Our target is a bacterial protein annotated as a putative Se/S carrier protein-like domain-containing protein.

Target sequence: METAEYSVVLFYSTSNALQAEKLFKKTGVAIKLIPVPRQLSSDCGICLRFDRPDEPSVKAILEKKQIEIQGIHPI

Starting nanobody: QVQLQESGGGLVQPGGSLRLSCAASGSIDDSYTFGWYRQPPGKQREWVATILIDGEEFYADSVKGRFAISRDNAKNTVYLQMNDLKPEDTAVYYCNASRGGRKSWGQGTQVTVSS

Predicted starting complex, target first:
Amino acid sequence: METAEYSVVLFYSTSNALQAEKLFKKTGVAIKLIPVPRQLSSDCGICLRFDRPDEPSVKAILEKKQIEIQGIHPI
Amino acid sequence: QVQLQESGGGLVQPGGSLRLSCAASGSIDDSYTFGWYRQPPGKQREWVATILIDGEEFYADSVKGRFAISRDNAKNTVYLQMNDLKPEDTAVYYCNASRGGRKSWGQGTQVTVSS
Repeated sequence: METAEYSVVLFYSTSNALQAEKLFKKTGVAIKLIPVPRQLSSDCGICLRFDRPDEPSVKAILEKKQIEIQGIHPI
Repeated sequence: QVQLQESGGGLVQPGGSLRLSCAASGSIDDSYTFGWYRQPPGKQREWVATILIDGEEFYADSVKGRFAISRDNAKNTVYLQMNDLKPEDTAVYYCNASRGGRKSWGQGTQVTVSS
């Protein structure tokens, strides 16, 4: 059984998602913008995927840099 | 390729302090992000602190206000100053270097906080 464990950050706007991507490219955290998975919904059609073990650092960075998010969900 | 070697671990009493060092060698530039992780006995490795490419620092809630990460580019060394140590800080501490999502790890240094 394959176990690639990811989570996504959901955003209120495309502007927030792009801002977050630019920020995380500077951090060394493995990220990718992807379409929001079908089982989730958000006000924005794209989300930021990251490796689930990185969630504490992802949260801390988003919080300190004051990037508004809709939520973080496992996928 | 970056090689990392941690040092500075040891046995300390609660309330004490330790300073960990992480010597980095190989191909290093200002684009690397450095961090500290720890693995408590019988638990998964957990994030402790990160210093970004631009020098900005981030900390896990459990260590905020007690630990300070820093780097000395002239010595290619990253530090973790740990103050007000508690028994729950007992773990093997690992230095991490990241660039473009690729992570390199040191061998770890043991920190034990015990009476």

The site comprised a helix carrying Lys26 and Thr27, the loop beginning at Gly28, and a helical stretch from Asp54 to Lys65. Numbering runs sequentially along each chain, rather than by an antibody scheme. Every structure and binding effect here came from computation, not experiment.

The nanobody's framework Trp47 and CDR2 Phe58 lay against that helical stretch, while Thr33 in CDR1 and Leu52 in CDR2 touched target Thr27. CDR3 reached target Gly28 and Asp54. This design was our first baseline. All substitutions were in the nanobody, and a candidate replaced the baseline only if it ranked higher.

We began with F58I+S98Q, whose predicted binding was judged worse. Phe58 had covered target Ile61, Lys64 and Lys65, whereas the smaller isoleucine reached only Ala60 and Ile61. In CDR3, Gln98 merely grazed the target loop where serine had rested.

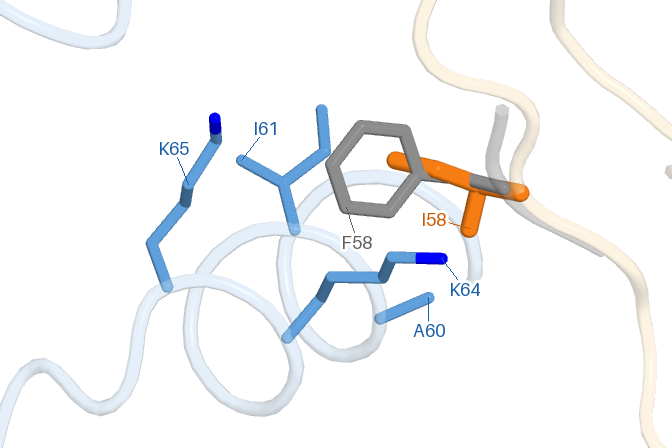
F58I beside target Ile61, Lys64 and Lys65, with the old side chain gray, the new one orange and target residues blue. Each close-up shows one of several predicted models, with close polar atoms joined by dashes; the text goes by what most predictions agree on, which may be fewer bonds.

L52Q+K103L was a far worse binder in the prediction. Leu52 had touched target Thr27, and Lys103 in CDR3 had paired with target Asp54, which leucine cannot do. No reliable pose emerged to show new contacts.

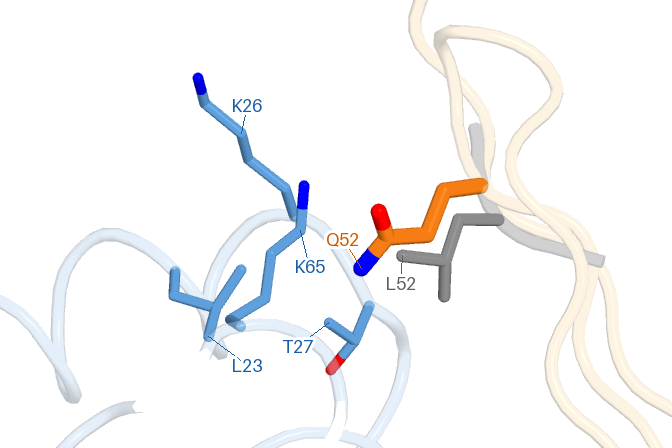
L52Q near target Lys26 and Thr27.

L52N+F58Y was likely to bind about as well as the baseline, which stayed. Asn52 still touched target Thr27, and the tyrosine ring kept Ile61 and Lys64 but lost Lys65. A new salt bridge from nanobody Asp54 to target Lys26 may have compensated.

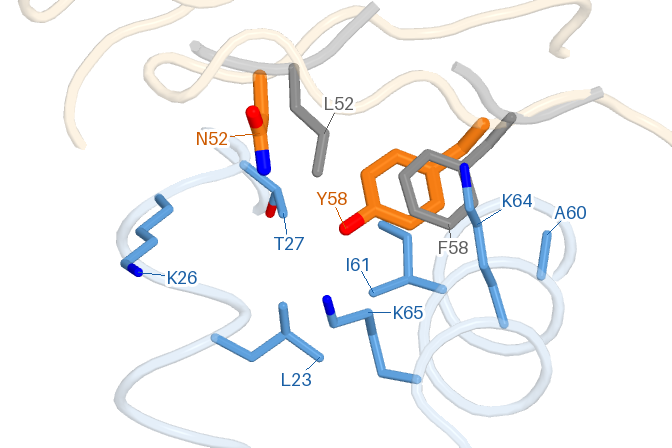
L52N+F58Y among target Thr27, Ile61, Lys64 and Lys65.

T33S+K103L was scored next, and its predicted binding was much poorer, with no dependable pose. Thr33 had hydrogen-bonded to the backbone of target Thr27, and serine lacks its methyl group. Both candidates removing Lys103's charge had now fared badly, suggesting that it mattered, though neither isolated it.

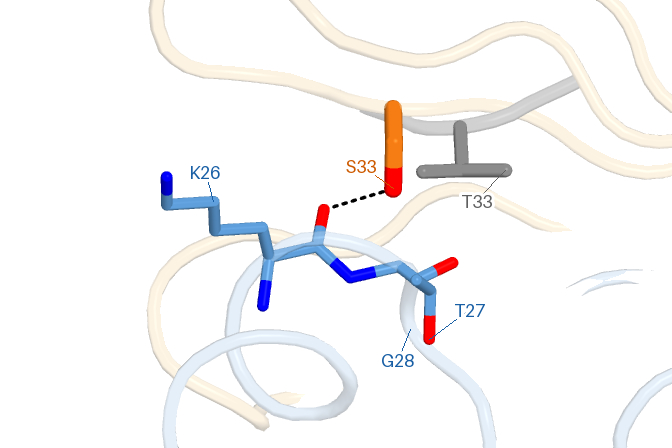
T33S beside target Thr27 and Gly28.

T33N+F58L gave a weaker predicted binder. Asn33 kept the hydrogen bond to target Thr27 but no longer nestled against it. The pose shifted, and Leu58 met target Ser57, Ala60 and Ile61, leaving both lysines that the ring had covered.

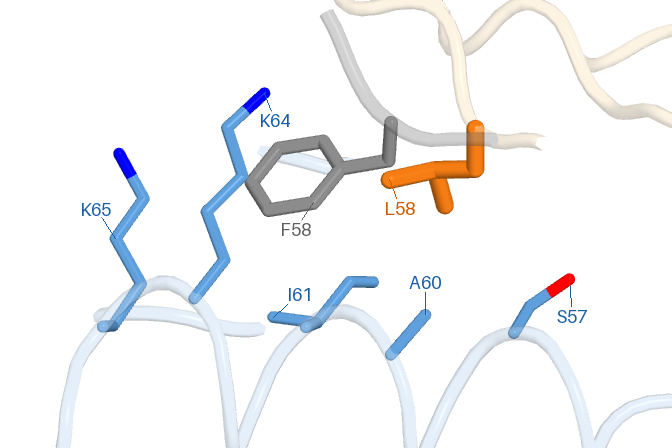
F58L near target Ser57, Ala60, Ile61, Lys64 and Lys65.

F58Y+S98G was expected to bind far less avidly, and its placement was uncertain. Tyrosine had been tolerated alongside L52N, so suspicion fell on Gly98, which removed a side chain beside target Gly28 and might have loosened CDR3.

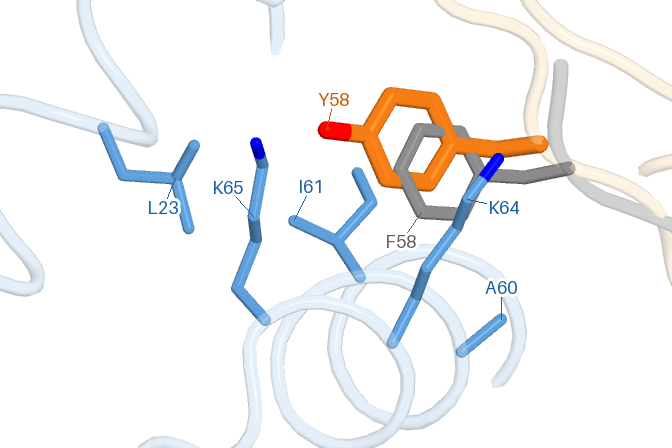
F58Y near target Ile61, Lys64 and Lys65.

For E56D+G100N, computed binding was judged better, making it the new baseline. Glu56 in CDR2 had formed a salt bridge with target Lys65, and the shorter aspartate engaged both Lys64 and Lys65. That plausibly explained the gain, although Asn100 in CDR3, which like glycine made no lasting contact, could have helped indirectly.

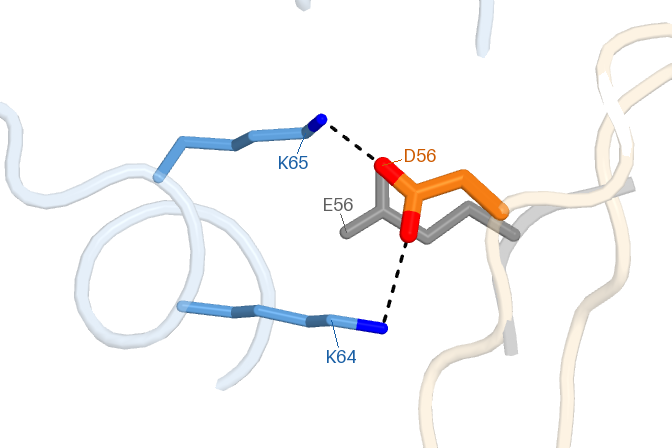
E56D with target Lys64 and Lys65.

D54Q+D56E made a much worse binder in the model. Restoring glutamate lost the salt bridge to target Lys64, and Gln54 gave up the nanobody's faint contact with target Lys26. Removing a negative charge near that lysine may have deepened the loss.

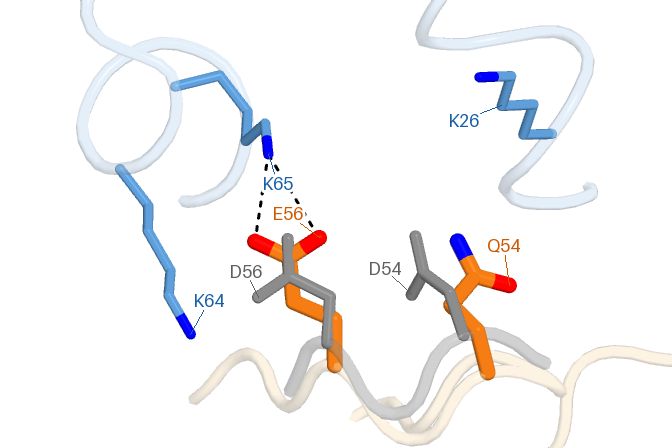
D54Q+D56E with target Lys26, Lys64 and Lys65.

T33H+D56R was likely to bind far more weakly than the baseline. The nanobody adopted a different pose, with His33 leaving target Lys26 and Thr27 for Thr14 and Leu18, and Arg56 pairing with target Glu21, close to the like-charged Lys25. Presumably arginine was unwelcome beside the lysines that aspartate had engaged.

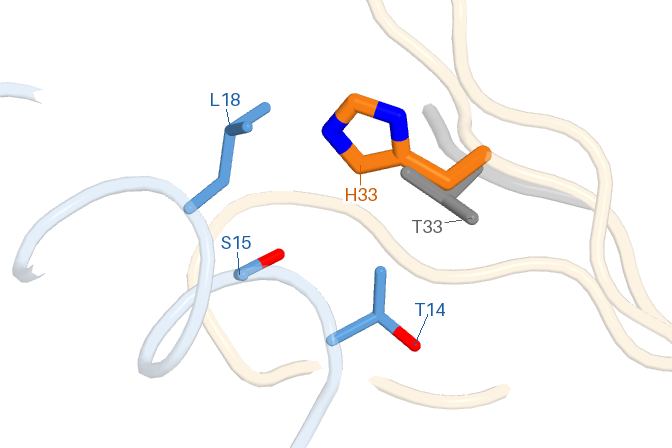
T33H near target Thr14, Ser15 and Leu18, with the old binder laid onto the new pose.

T50I+E57L, both in CDR2, had its predicted binding judged far worse. Thr50 had made no stable contact, and isoleucine only brushed target Val29. Position 57 lost its backbone hydrogen bond to target Lys64, and the shifted pose also separated Phe58 from target Lys65.

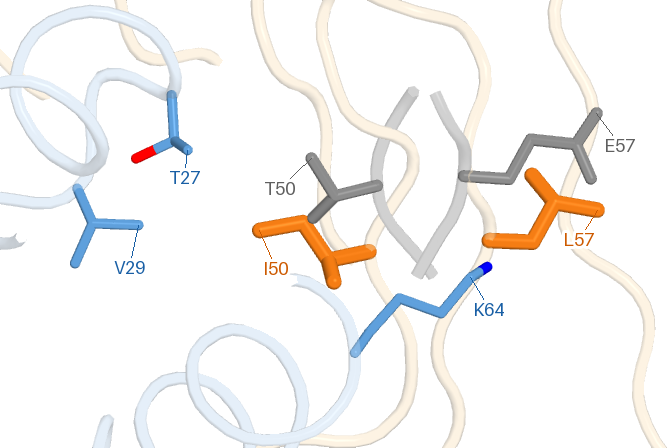
T50I+E57L near target Thr27, Val29 and Lys64.

L52F+G101L was a far poorer predicted binder, without a trustworthy pose. Leu52 had sat against target Thr27, and Gly101 in CDR3 had shared a backbone hydrogen bond with target Gly28. Added bulk at either spot might have obstructed that close approach.

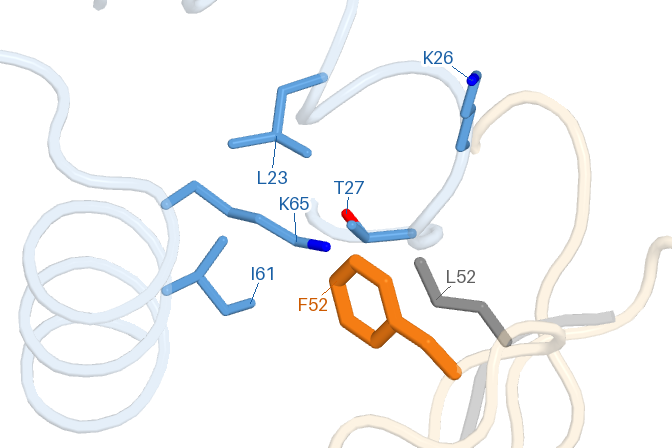
L52F near target Leu23, Lys26 and Thr27.

L52S+S98R was expected to bind more avidly and became the baseline. Arg98 kept the contact with target Gly28 and added a salt bridge to target Asp54. Ser52 still touched Thr27, and its small size perhaps let nanobody Ile53 and Asp54 settle against target Lys26, where Ile53 gained a backbone hydrogen bond. The gain came despite losing the links from Asp56 to target Lys64 and Gly101 to target Gly28.

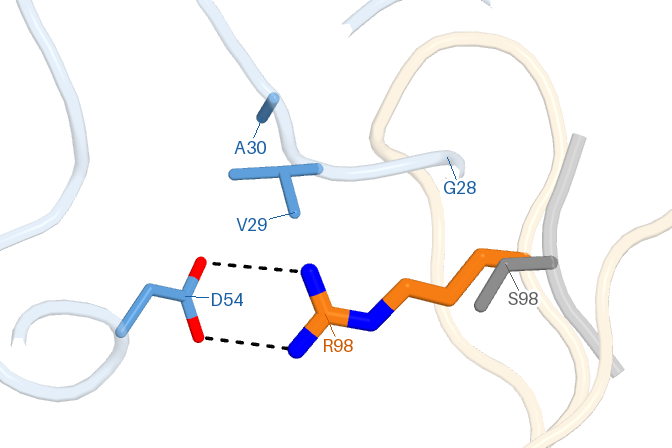
S98R with target Gly28, Val29, Ala30 and Asp54.

When F58L+R98Y was scored, predicted binding fell sharply and no convincing pose remained. It removed both the ring covering target Ile61 and the charge paired with target Asp54, so either loss could have been responsible.

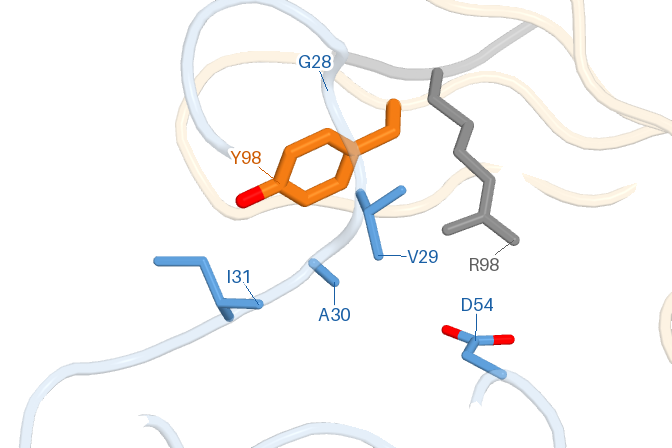
R98Y near target Gly28, Ala30 and Asp54.

T33A+E57G gave a better predicted binder, and both substitutions were carried forward. Ala33 rested on target Thr27 without threonine's hydrogen bond, while Gly57 kept the bond to target Lys64, which needed only backbone. Ser52 gained contact with target Lys26, and Asp56 lay less snugly against Lys65. These contacts did not clearly explain the improvement.

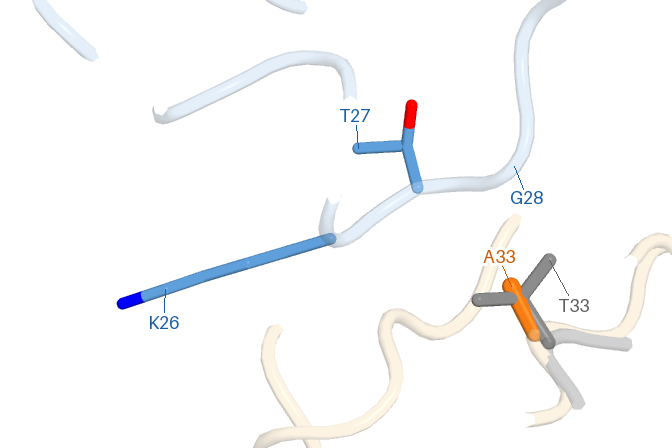
T33A beside target Lys26, Thr27 and Gly28.

F58M+R98M was likely to bind much less avidly. Met58 touched target Thr27 and Ile61 but neither lysine that the ring had covered. Met98 still reached target Gly28 but could not form a salt bridge, and although nanobody Lys103 took over at target Asp54, that apparently fell short.

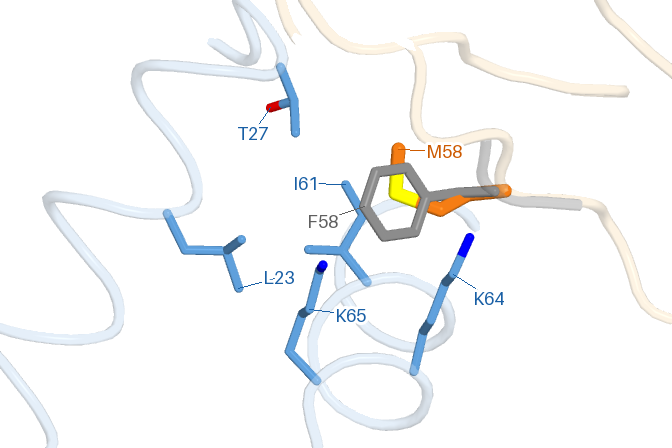
F58M among target Thr27, Ile61, Lys64 and Lys65.

For I53K+F58N, computed binding was judged far worse. Lys53 preserved isoleucine's contacts with target Lys26, albeit with a like charge. The small, polar Asn58 retained only target Ile61, probably a poor substitute for a broad hydrophobic ring.

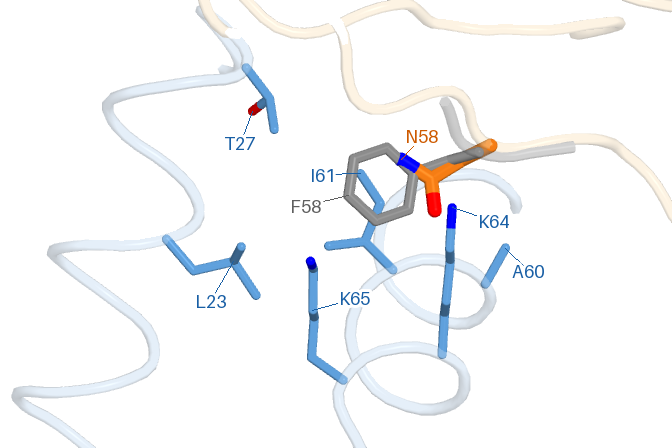
F58N near target Ile61, Lys64 and Lys65.

D56Y+Y59F made a worse binder in the prediction. Tyr56 leaned on target Lys65 but surrendered the salt bridge, and nanobody Asp54 lost its close fit against target Lys26. Position 59 in CDR2 only skimmed target Ala60 either way, so the missing charge seemed the likelier cause.

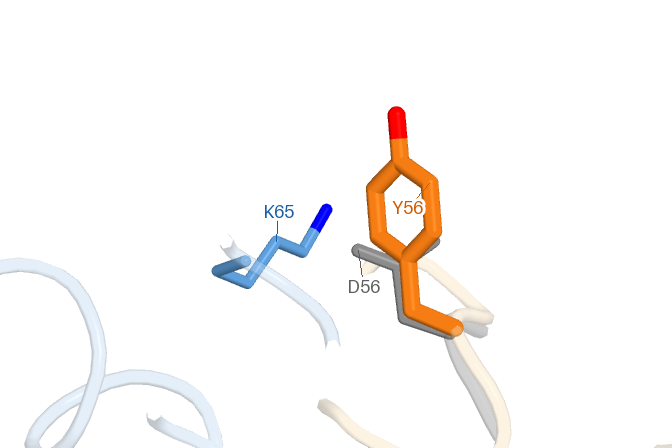
D56Y beside target Lys65.

The best design overall therefore carried T33A+L52S+E56D+E57G+S98R+G100N. Its predicted binding was far better than the start's, and its interface was modelled with confidence.

Final nanobody: QVQLQESGGGLVQPGGSLRLSCAASGSIDDSYAFGWYRQPPGKQREWVATISIDGDGFYADSVKGRFAISRDNAKNTVYLQMNDLKPEDTAVYYCNARRNGRKSWGQGTQVTVSS

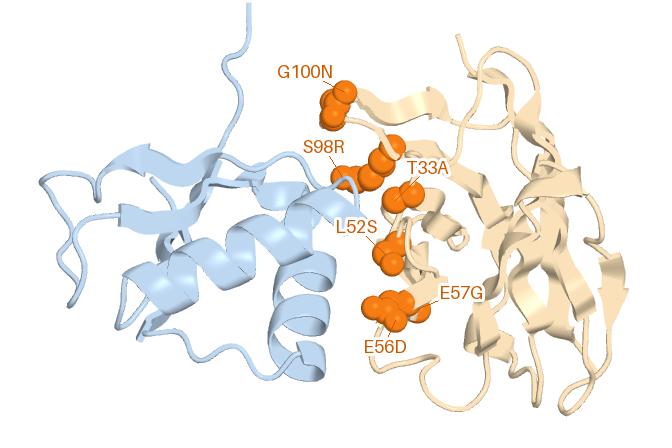
The final complex, with the target pale blue, the nanobody pale orange and side chains differing from the start as orange spheres.

So what does this target want? The predictions favored an aromatic ring at nanobody position 58, covering target Ile61 and the neighboring lysines, with Trp47, never varied, against Pro56, Ser57 and Ala60. They favored complementary charges: nanobody Asp54 facing target Lys26, Asp56 facing Lys65, and Arg98 facing the target's Asp54. Small side chains at nanobody positions 33 and 52 suited target Thr27, while the backbones of 53 and 57 bonded to target Lys26 and Lys64.

The predictions argued against losing the ring, removing or reversing those charges, and adding bulk beside target Thr27 and Gly28. Because the substitutions came in pairs, these preferences are inferences, and none has been measured.